The starting design is a 116-residue nanobody that sits against the damage-inducible protein DinB from Saprospirales, touching it with all three CDR loops and part of its framework.

Target sequence: MTLDSLLKDYVAYNYWANERIIHWLKTKPAEKITLYVASSFPSLRATLLHIWAAEDIWLHRLQQISPTEFLSNTFQGTDEELFERLLQNSESFKNFINRQSSDFFDLTIAYKHTTGKQYEQYSAEIIQHCMQHSTFHRGQIITIARNLEITDPPKTDYIEYVRLKHSNLL

Starting nanobody: QVQLQESGGGLVQAGGSLRLSCVASGRTFSLTFYVWFRQAPGKERKFVAAIQGGDTYYAESVKGRFTISRDNAKNTVHLQMNSLKPEDTAVYYCHSSEGEDYEEYWGKGTQVTVSS

Predicted structure:
Amino acid sequence: MTLDSLLKDYVAYNYWANERIIHWLKTKPAEKITLYVASSFPSLRATLLHIWAAEDIWLHRLQQISPTEFLSNTFQGTDEELFERLLQNSESFKNFINRQSSDFFDLTIAYKHTTGKQYEQYSAEIIQHCMQHSTFHRGQIITIARNLEITDPPKTDYIEYVRLKHSNLL
Amino acid sequence: QVQLQESGGGLVQAGGSLRLSCVASGRTFSLTFYVWFRQAPGKERKFVAAIQGGDTYYAESVKGRFTISRDNAKNTVHLQMNSLKPEDTAVYYCHSSEGEDYEEYWGKGTQVTVSS
Repeated sequence: MTLDSLLKDYVAYNYWANERIIHWLKTKPAEKITLYVASSFPSLRATLLHIWAAEDIWLHRLQQISPTEFLSNTFQGTDEELFERLLQNSESFKNFINRQSSDFFDLTIAYKHTTGKQYEQYSAEIIQHCMQHSTFHRGQIITIARNLEITDPPKTDYIEYVRLKHSNLL
Repeated sequence: QVQLQESGGGLVQAGGSLRLSCVASGRTFSLTFYVWFRQAPGKERKFVAAIQGGDTYYAESVKGRFTISRDNAKNTVHLQMNSLKPEDTAVYYCHSSEGEDYEEYWGKGTQVTVSS
């Protein structure tokens, strides 16, 4: 397994995991999506918004675009719009990375943080960070849901994705 | 350097009102998430209210009595506290975070004392 094939697989996993979480939450009472639970962000909605905002900004930076605003500061749409836009963005992230040649994964990306500070990071480090960041916050989604008496989360383990892929069951 | 400064605390009789303010200074980047916590003597710090974007959140003990609001033009968050009770007596802390890296900032607190 090469570095580029592993990272391409990781972004596909991320989309699969986000899709399962979103489809699951759509089956729950809508009022629970915005209820307060103590966590890094105050609700399921707020945590999903943060996942989307992070995936969006990192995808822009991988394309040499440095947004000046973080989406969580400005988004005022419905939960349904949030669900749709997060999944569209995760799919775009997957498709963008899967189209890249091996040389892309050796690049250094220069970007400007929303605070204005300049950084340089390997593209591979950016991808790994973004995927780990989304995984971390999906873990928080599960815990927030359990605090709201939602106790039937989908399986989103990376190894479950791999097993389904190898069995042609995706 | 981001600094949060609370104001508006003081002594008030039960049934009265106070308006707390939290002013963020020292940065031009957006803070996305503001939280008011409170801590009574010898107790754990507890959640009171939060605002993120247009979404507001309240602890059950203050729902209907307290209102959180934000003035983005002034980088200020307010907590309007009505129908105050002696059990609302605490030091009130403003907390905020930077959205991208989740850098956390705390104010030094403002005392609220509600006499019976």

Residues are numbered sequentially along each chain, without an antibody numbering scheme. All structures here are computed models, and all effects on binding are predicted from them rather than measured.

In CDR1, F29 rests on target T115, T32 on target N73, and F33 on the target loop residues F41 and P42. Framework F47 meets target Y36. In CDR2, D55 forms a salt bridge with target R45, while Y57 lies against target Y36, P42 and S43, hydrogen bonding to the last. In CDR3, E100 forms a salt bridge with target R61, touches F70 and hydrogen bonds to H113 and T114. D101 also engages target H113, and Y102 meets target S40 and F41. This nanobody is the first working design, the best so far, on which each new design is built and against which it is judged.

## Design 1: E100Y

E100Y moves predicted binding downward. The tyrosine lies against target H50, A53, A54 and F70 and hydrogen bonds to S72, but gives up the glutamate's salt bridge to R61 and its hydrogen bonds to H113 and T114. The new packing apparently cannot replace that charged network, and E100 stays.

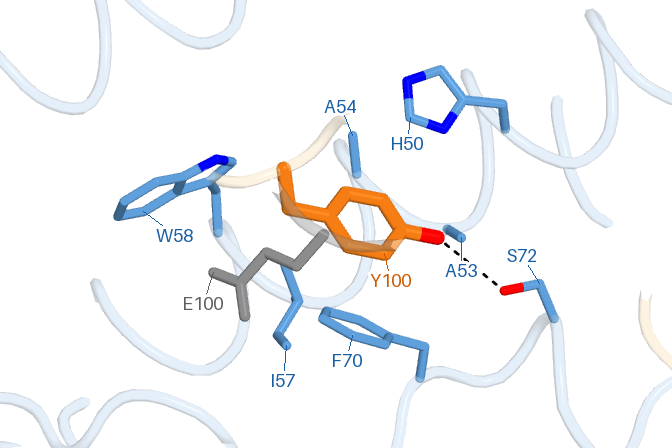
E100Y near target H50, A53, A54, F70 and S72, with the old side chain in gray, the new one in orange and target residues in blue. The close-ups each come from a single predicted structure, whose polar contacts are dashed; the discussion ignores those that don't recur across predictions.

## Design 2: F33W and E98M

With F33W and E98M, the modelled interaction is weakened. Tryptophan keeps target P42 but loses F41. In CDR3, E98 only grazes target H113, T114 and T115, and methionine finds no lasting partner. Binder R27 and Y102 gain hydrogen bonds to the target's T115 backbone and H133, respectively. The loss cannot be assigned to either mutation, and both are dropped.

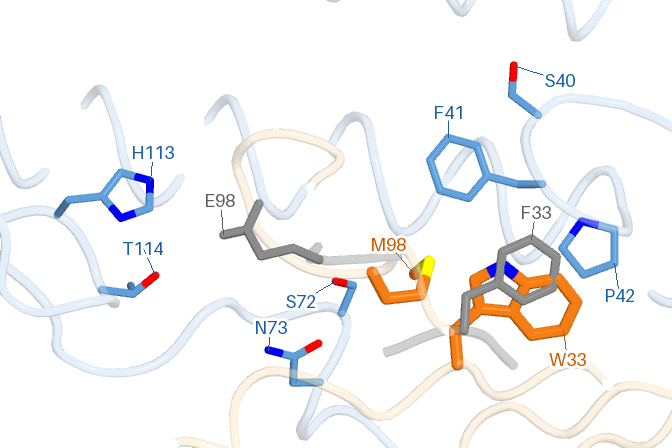
F33W and E98M, with target F41, P42, H113 and T114.

## Design 3: F33Y

The F33Y variant is predicted to bind about as well as the working design. Tyrosine covers target F41 and P42 just as phenylalanine does, and its hydroxyl gains no hydrogen bond to the target, which probably explains the tie. F33 is retained.

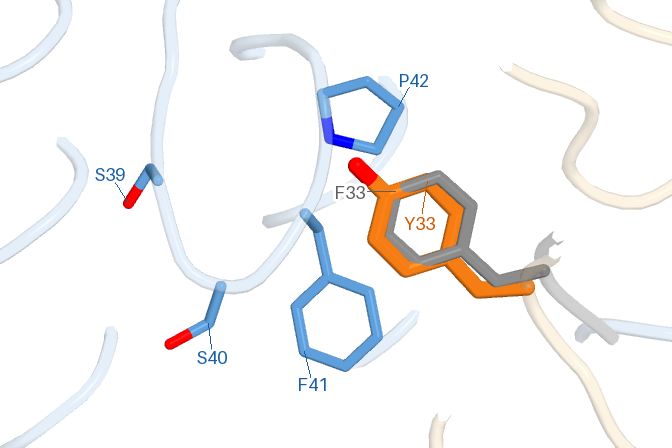
F33Y beside target S40, F41 and P42.

## Design 4: F29W

F29W is computed to be neutral for binding. The larger ring extends the contact from target T115 to T114, and binder R27 also reaches T115. Extra contact with this loop seems to be worth little, and the mutation is not adopted.

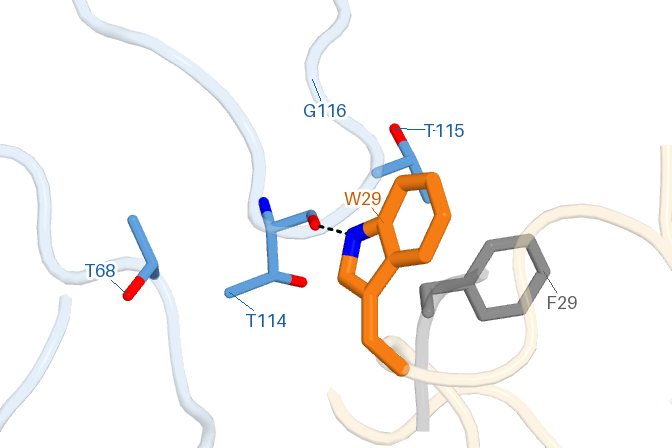
F29W beside target T114 and T115.

## Design 5: T32S and Y57F

As a result of T32S and Y57F, predicted affinity is lost. Serine touches target N73 as threonine does. Phenylalanine keeps target Y36 and P42 but, lacking a hydroxyl, loses S43 and the hydrogen bond to it. That is the likelier cause, although the pair is not separated. Neither is kept.

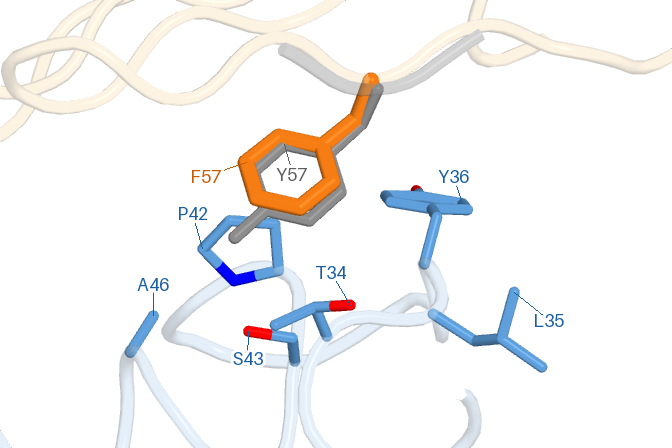
Y57F with target Y36, P42 and S43.

## Design 6: Q52Y

Q52Y shifts predicted binding upward. The CDR2 glutamine only skims target F41, P42, A46 and S72, whereas tyrosine settles against F41, P42, A46 and L49. These residues form a nonpolar patch where a loop meets a helix, and covering it with an aromatic ring plausibly accounts for the gain. Y52 enters the working design.

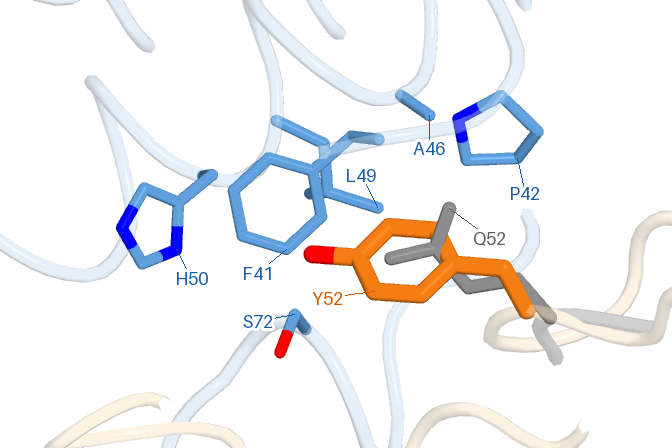
Q52Y among target F41, P42, A46 and L49.

## Design 7: F33R

In the F33R variant, the computed interaction is weakened. Arginine hydrogen bonds to the backbone of target S40 but abandons the packing against F41 and P42. A flexible, charged side chain seems a poor exchange for nonpolar cover here, so the working design is unchanged.

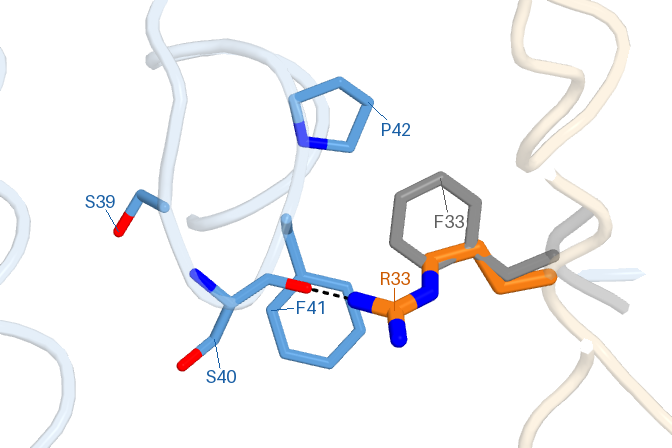
F33R beside target S40, F41 and P42.

## Design 8: Y52E

The Y52E variant is predicted to be a far weaker binder than the working design. Like the original glutamine, glutamate merely brushes target F41, P42, A46 and S72, and the contact with L49 disappears. It also brings a charge to a largely nonpolar surface, which may explain the size of the loss. Y52 stays.

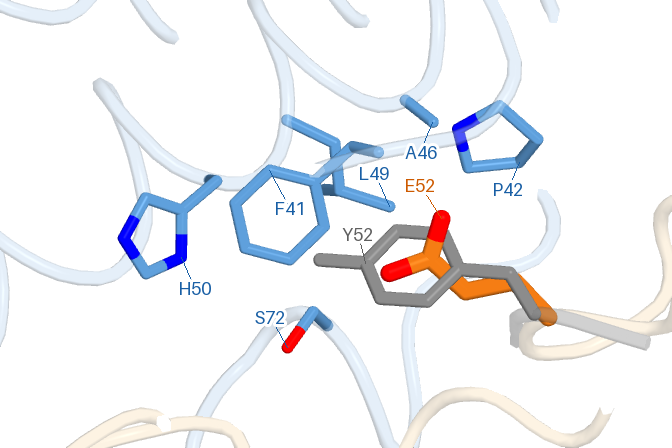
Y52E among target F41, P42, A46, L49 and S72.

## Design 9: E98T

The prediction for E98T is neutral. The glutamate has only marginal contact with target H113 and T115, and threonine has none that persists. With little at stake on either side, the tie is unsurprising, and E98 remains.

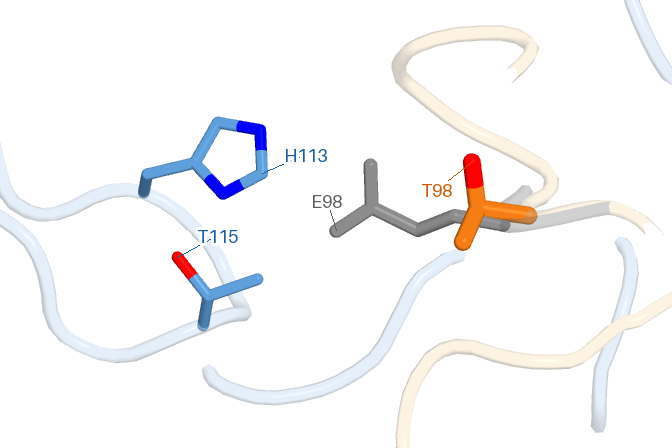
E98T near target H113 and T115.

## Design 10: T32L and E100Q

Combining T32L with E100Q costs predicted affinity. Leucine broadens the contact from target N73 to F70 and S72. Glutamine still hydrogen bonds to target R61, H113 and T114, but cannot form the salt bridge, and binder D101 no longer packs against H113. Together with E100Y, this suggests that the charge at position 100 matters, though leucine may share responsibility. Both are discarded.

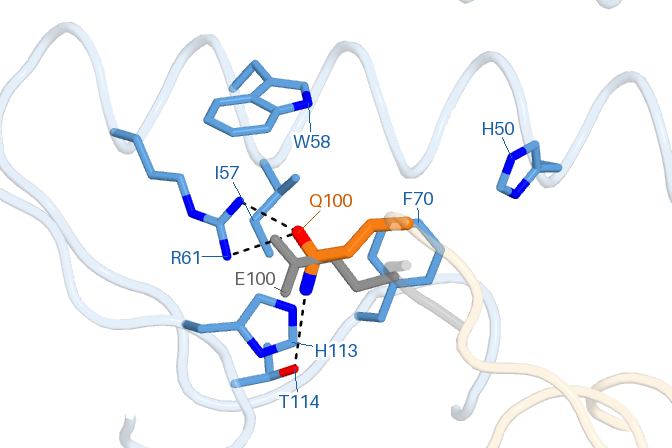
E100Q with target R61, F70, H113 and T114.

## Design 11: F33L

With F33L, the direction of predicted binding is upward. Leucine keeps target P42 and lets go of F41, so the contacts alone do not explain the gain. One possibility is that a smaller nonpolar side chain fits better now that binder Y52 occupies the same patch. L33 joins Y52 in the working design.

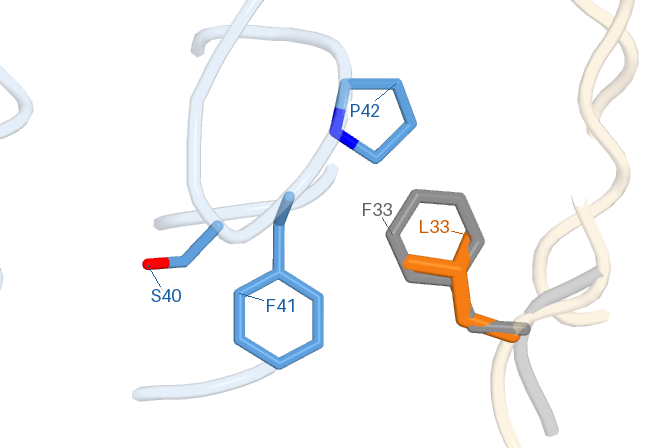
F33L beside target S40, F41 and P42.

## Design 12: S30V and Y57V

In the variant carrying S30V and Y57V, the modelled interaction is weakened. S30 is only loosely associated with target E69 and N73, and valine holds no contact there. V57 retains target Y36 and P42 but loses S43, while binder A50 gains a contact with P42. Removing the hydrogen bond to S43 again accompanies a decline, though again in a double mutant. Neither mutation is carried forward.

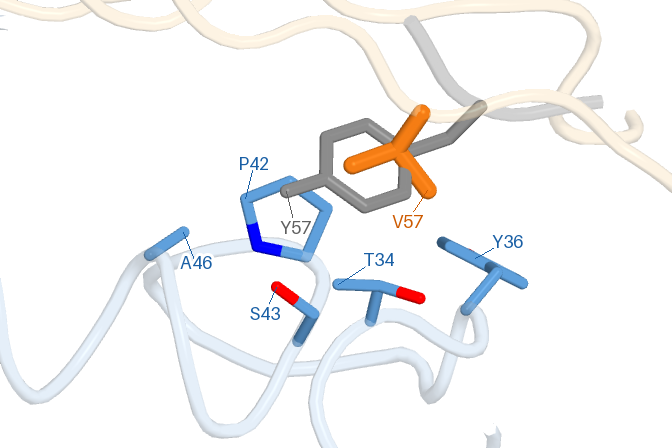
Y57V with target Y36, P42 and S43.

## Design 13: G99L

The G99L variant is no different from the working design in predicted binding. Glycine in CDR3 scarcely reaches target H50 and F70, whereas leucine contacts F41 and F70, and binder T32 gains target S72. However, binder D101 loses its packing and hydrogen bond with target H113. The gains and losses may cancel, and G99 is retained.

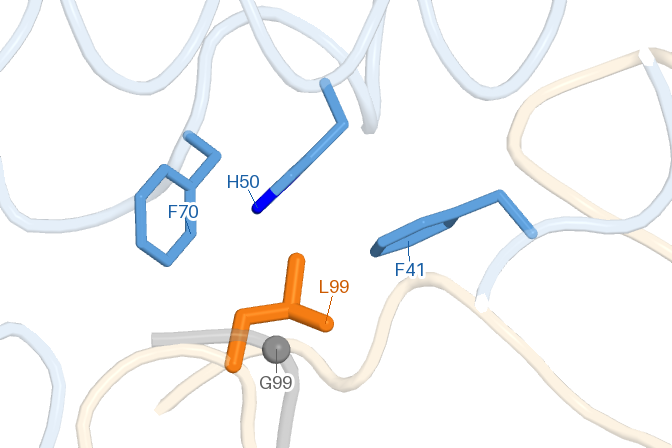
G99L among target F41, H50 and F70.

## Design 14: F29S and E98D

F29S with E98D is judged neutral for predicted binding. Serine trades the ring's contact with target T115 for a hydrogen bond to the T114 backbone. E98, which in the current model hydrogen bonds to target T114, becomes a shorter aspartate that just grazes H113. Both positions appear tolerant, though their effects could offset each other. The pair is not adopted.

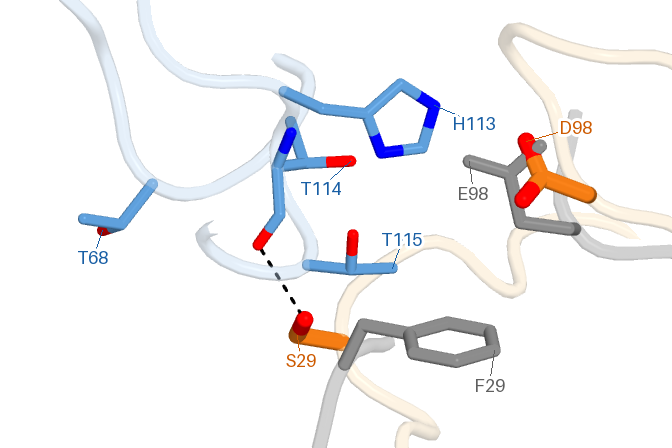
F29S and E98D near target H113, T114 and T115.

## Design 15: T28P

As a result of T28P, predicted affinity is neither gained nor lost. The CDR1 threonine hardly meets target T115, and proline makes no stable contact. Binder F29 releases T115 while S30 takes up T114 and T115, suggesting that the loop exchanges one modest contact for another. T28 stays.

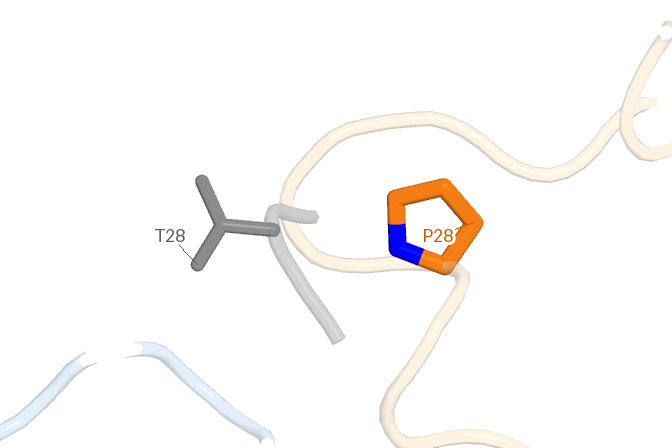
T28P, with the old binder laid onto the new pose and no target residue close enough to be drawn.

## Design 16: T32N and G99E

T32N with G99E raises predicted binding. T32 by now only brushes target F70 and N73, whereas asparagine rests on N73 and hydrogen bonds to both the side chain and backbone of S72. Glutamate fills space beside target H50 and F70 and hydrogen bonds to H50 and S72. These new polar contacts seem to outweigh the losses: binder F29 leaves target T115, E100 loses a hydrogen bond to T114, and D101 stops packing against H113. The credit belongs to the pair, and both are kept.

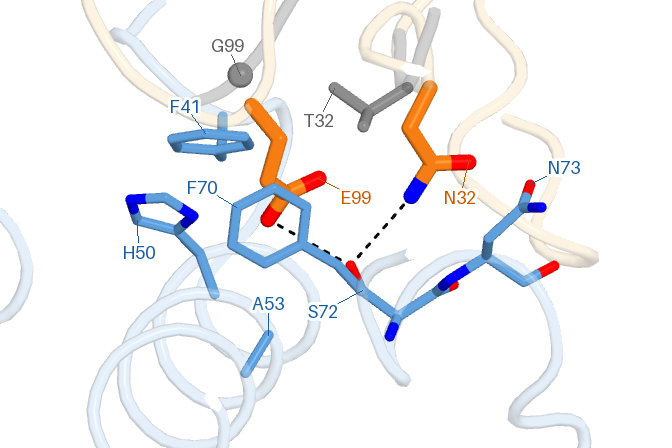
G99E and T32N with target H50, F70, S72 and N73.

## What the predictions favor

The best design overall carries T32N, F33L, Q52Y and G99E. It is predicted to bind far better than the starting nanobody, and its interface is modelled with confidence.

Final nanobody: QVQLQESGGGLVQAGGSLRLSCVASGRTFSLNLYVWFRQAPGKERKFVAAIYGGDTYYAESVKGRFTISRDNAKNTVHLQMNSLKPEDTAVYYCHSSEEEDYEEYWGKGTQVTVSS

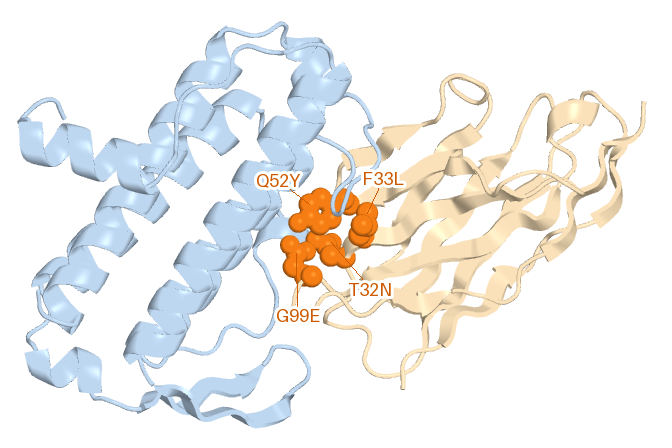
The whole final complex, with the target in pale blue, the binder in pale orange and side chains that differ from the start as orange spheres.

The predictions favor nonpolar cover for the target patch formed by F41, P42, A46 and L49. Tyrosine suits binder position 52, and with it in place, leucine is preferred to phenylalanine at 33. Beside this patch, they support keeping Y57, whose ring meets target Y36 and P42 and whose hydroxyl can bond to S43, although that evidence comes from double mutants.

Elsewhere, the models favor matched polar groups: glutamate at binder position 100 for target R61 and H113, and the N32 and E99 pair for target S72 and H50. Binder F47 against target Y36, D55 against R45 and D101 against H113 also contribute contacts, as does Y102, which in the final model hydrogen bonds to target H50, H133 and H137. None of these is tested by mutation.

Changes at binder positions 28, 29 and 98, near target T114 and T115, bring no predicted gain. The changes to avoid are those that remove the negative charge at 100 or, probably, the hydroxyl at 57, and those that set a charge against the nonpolar patch, whether arginine at 33 or, above all, glutamate at 52.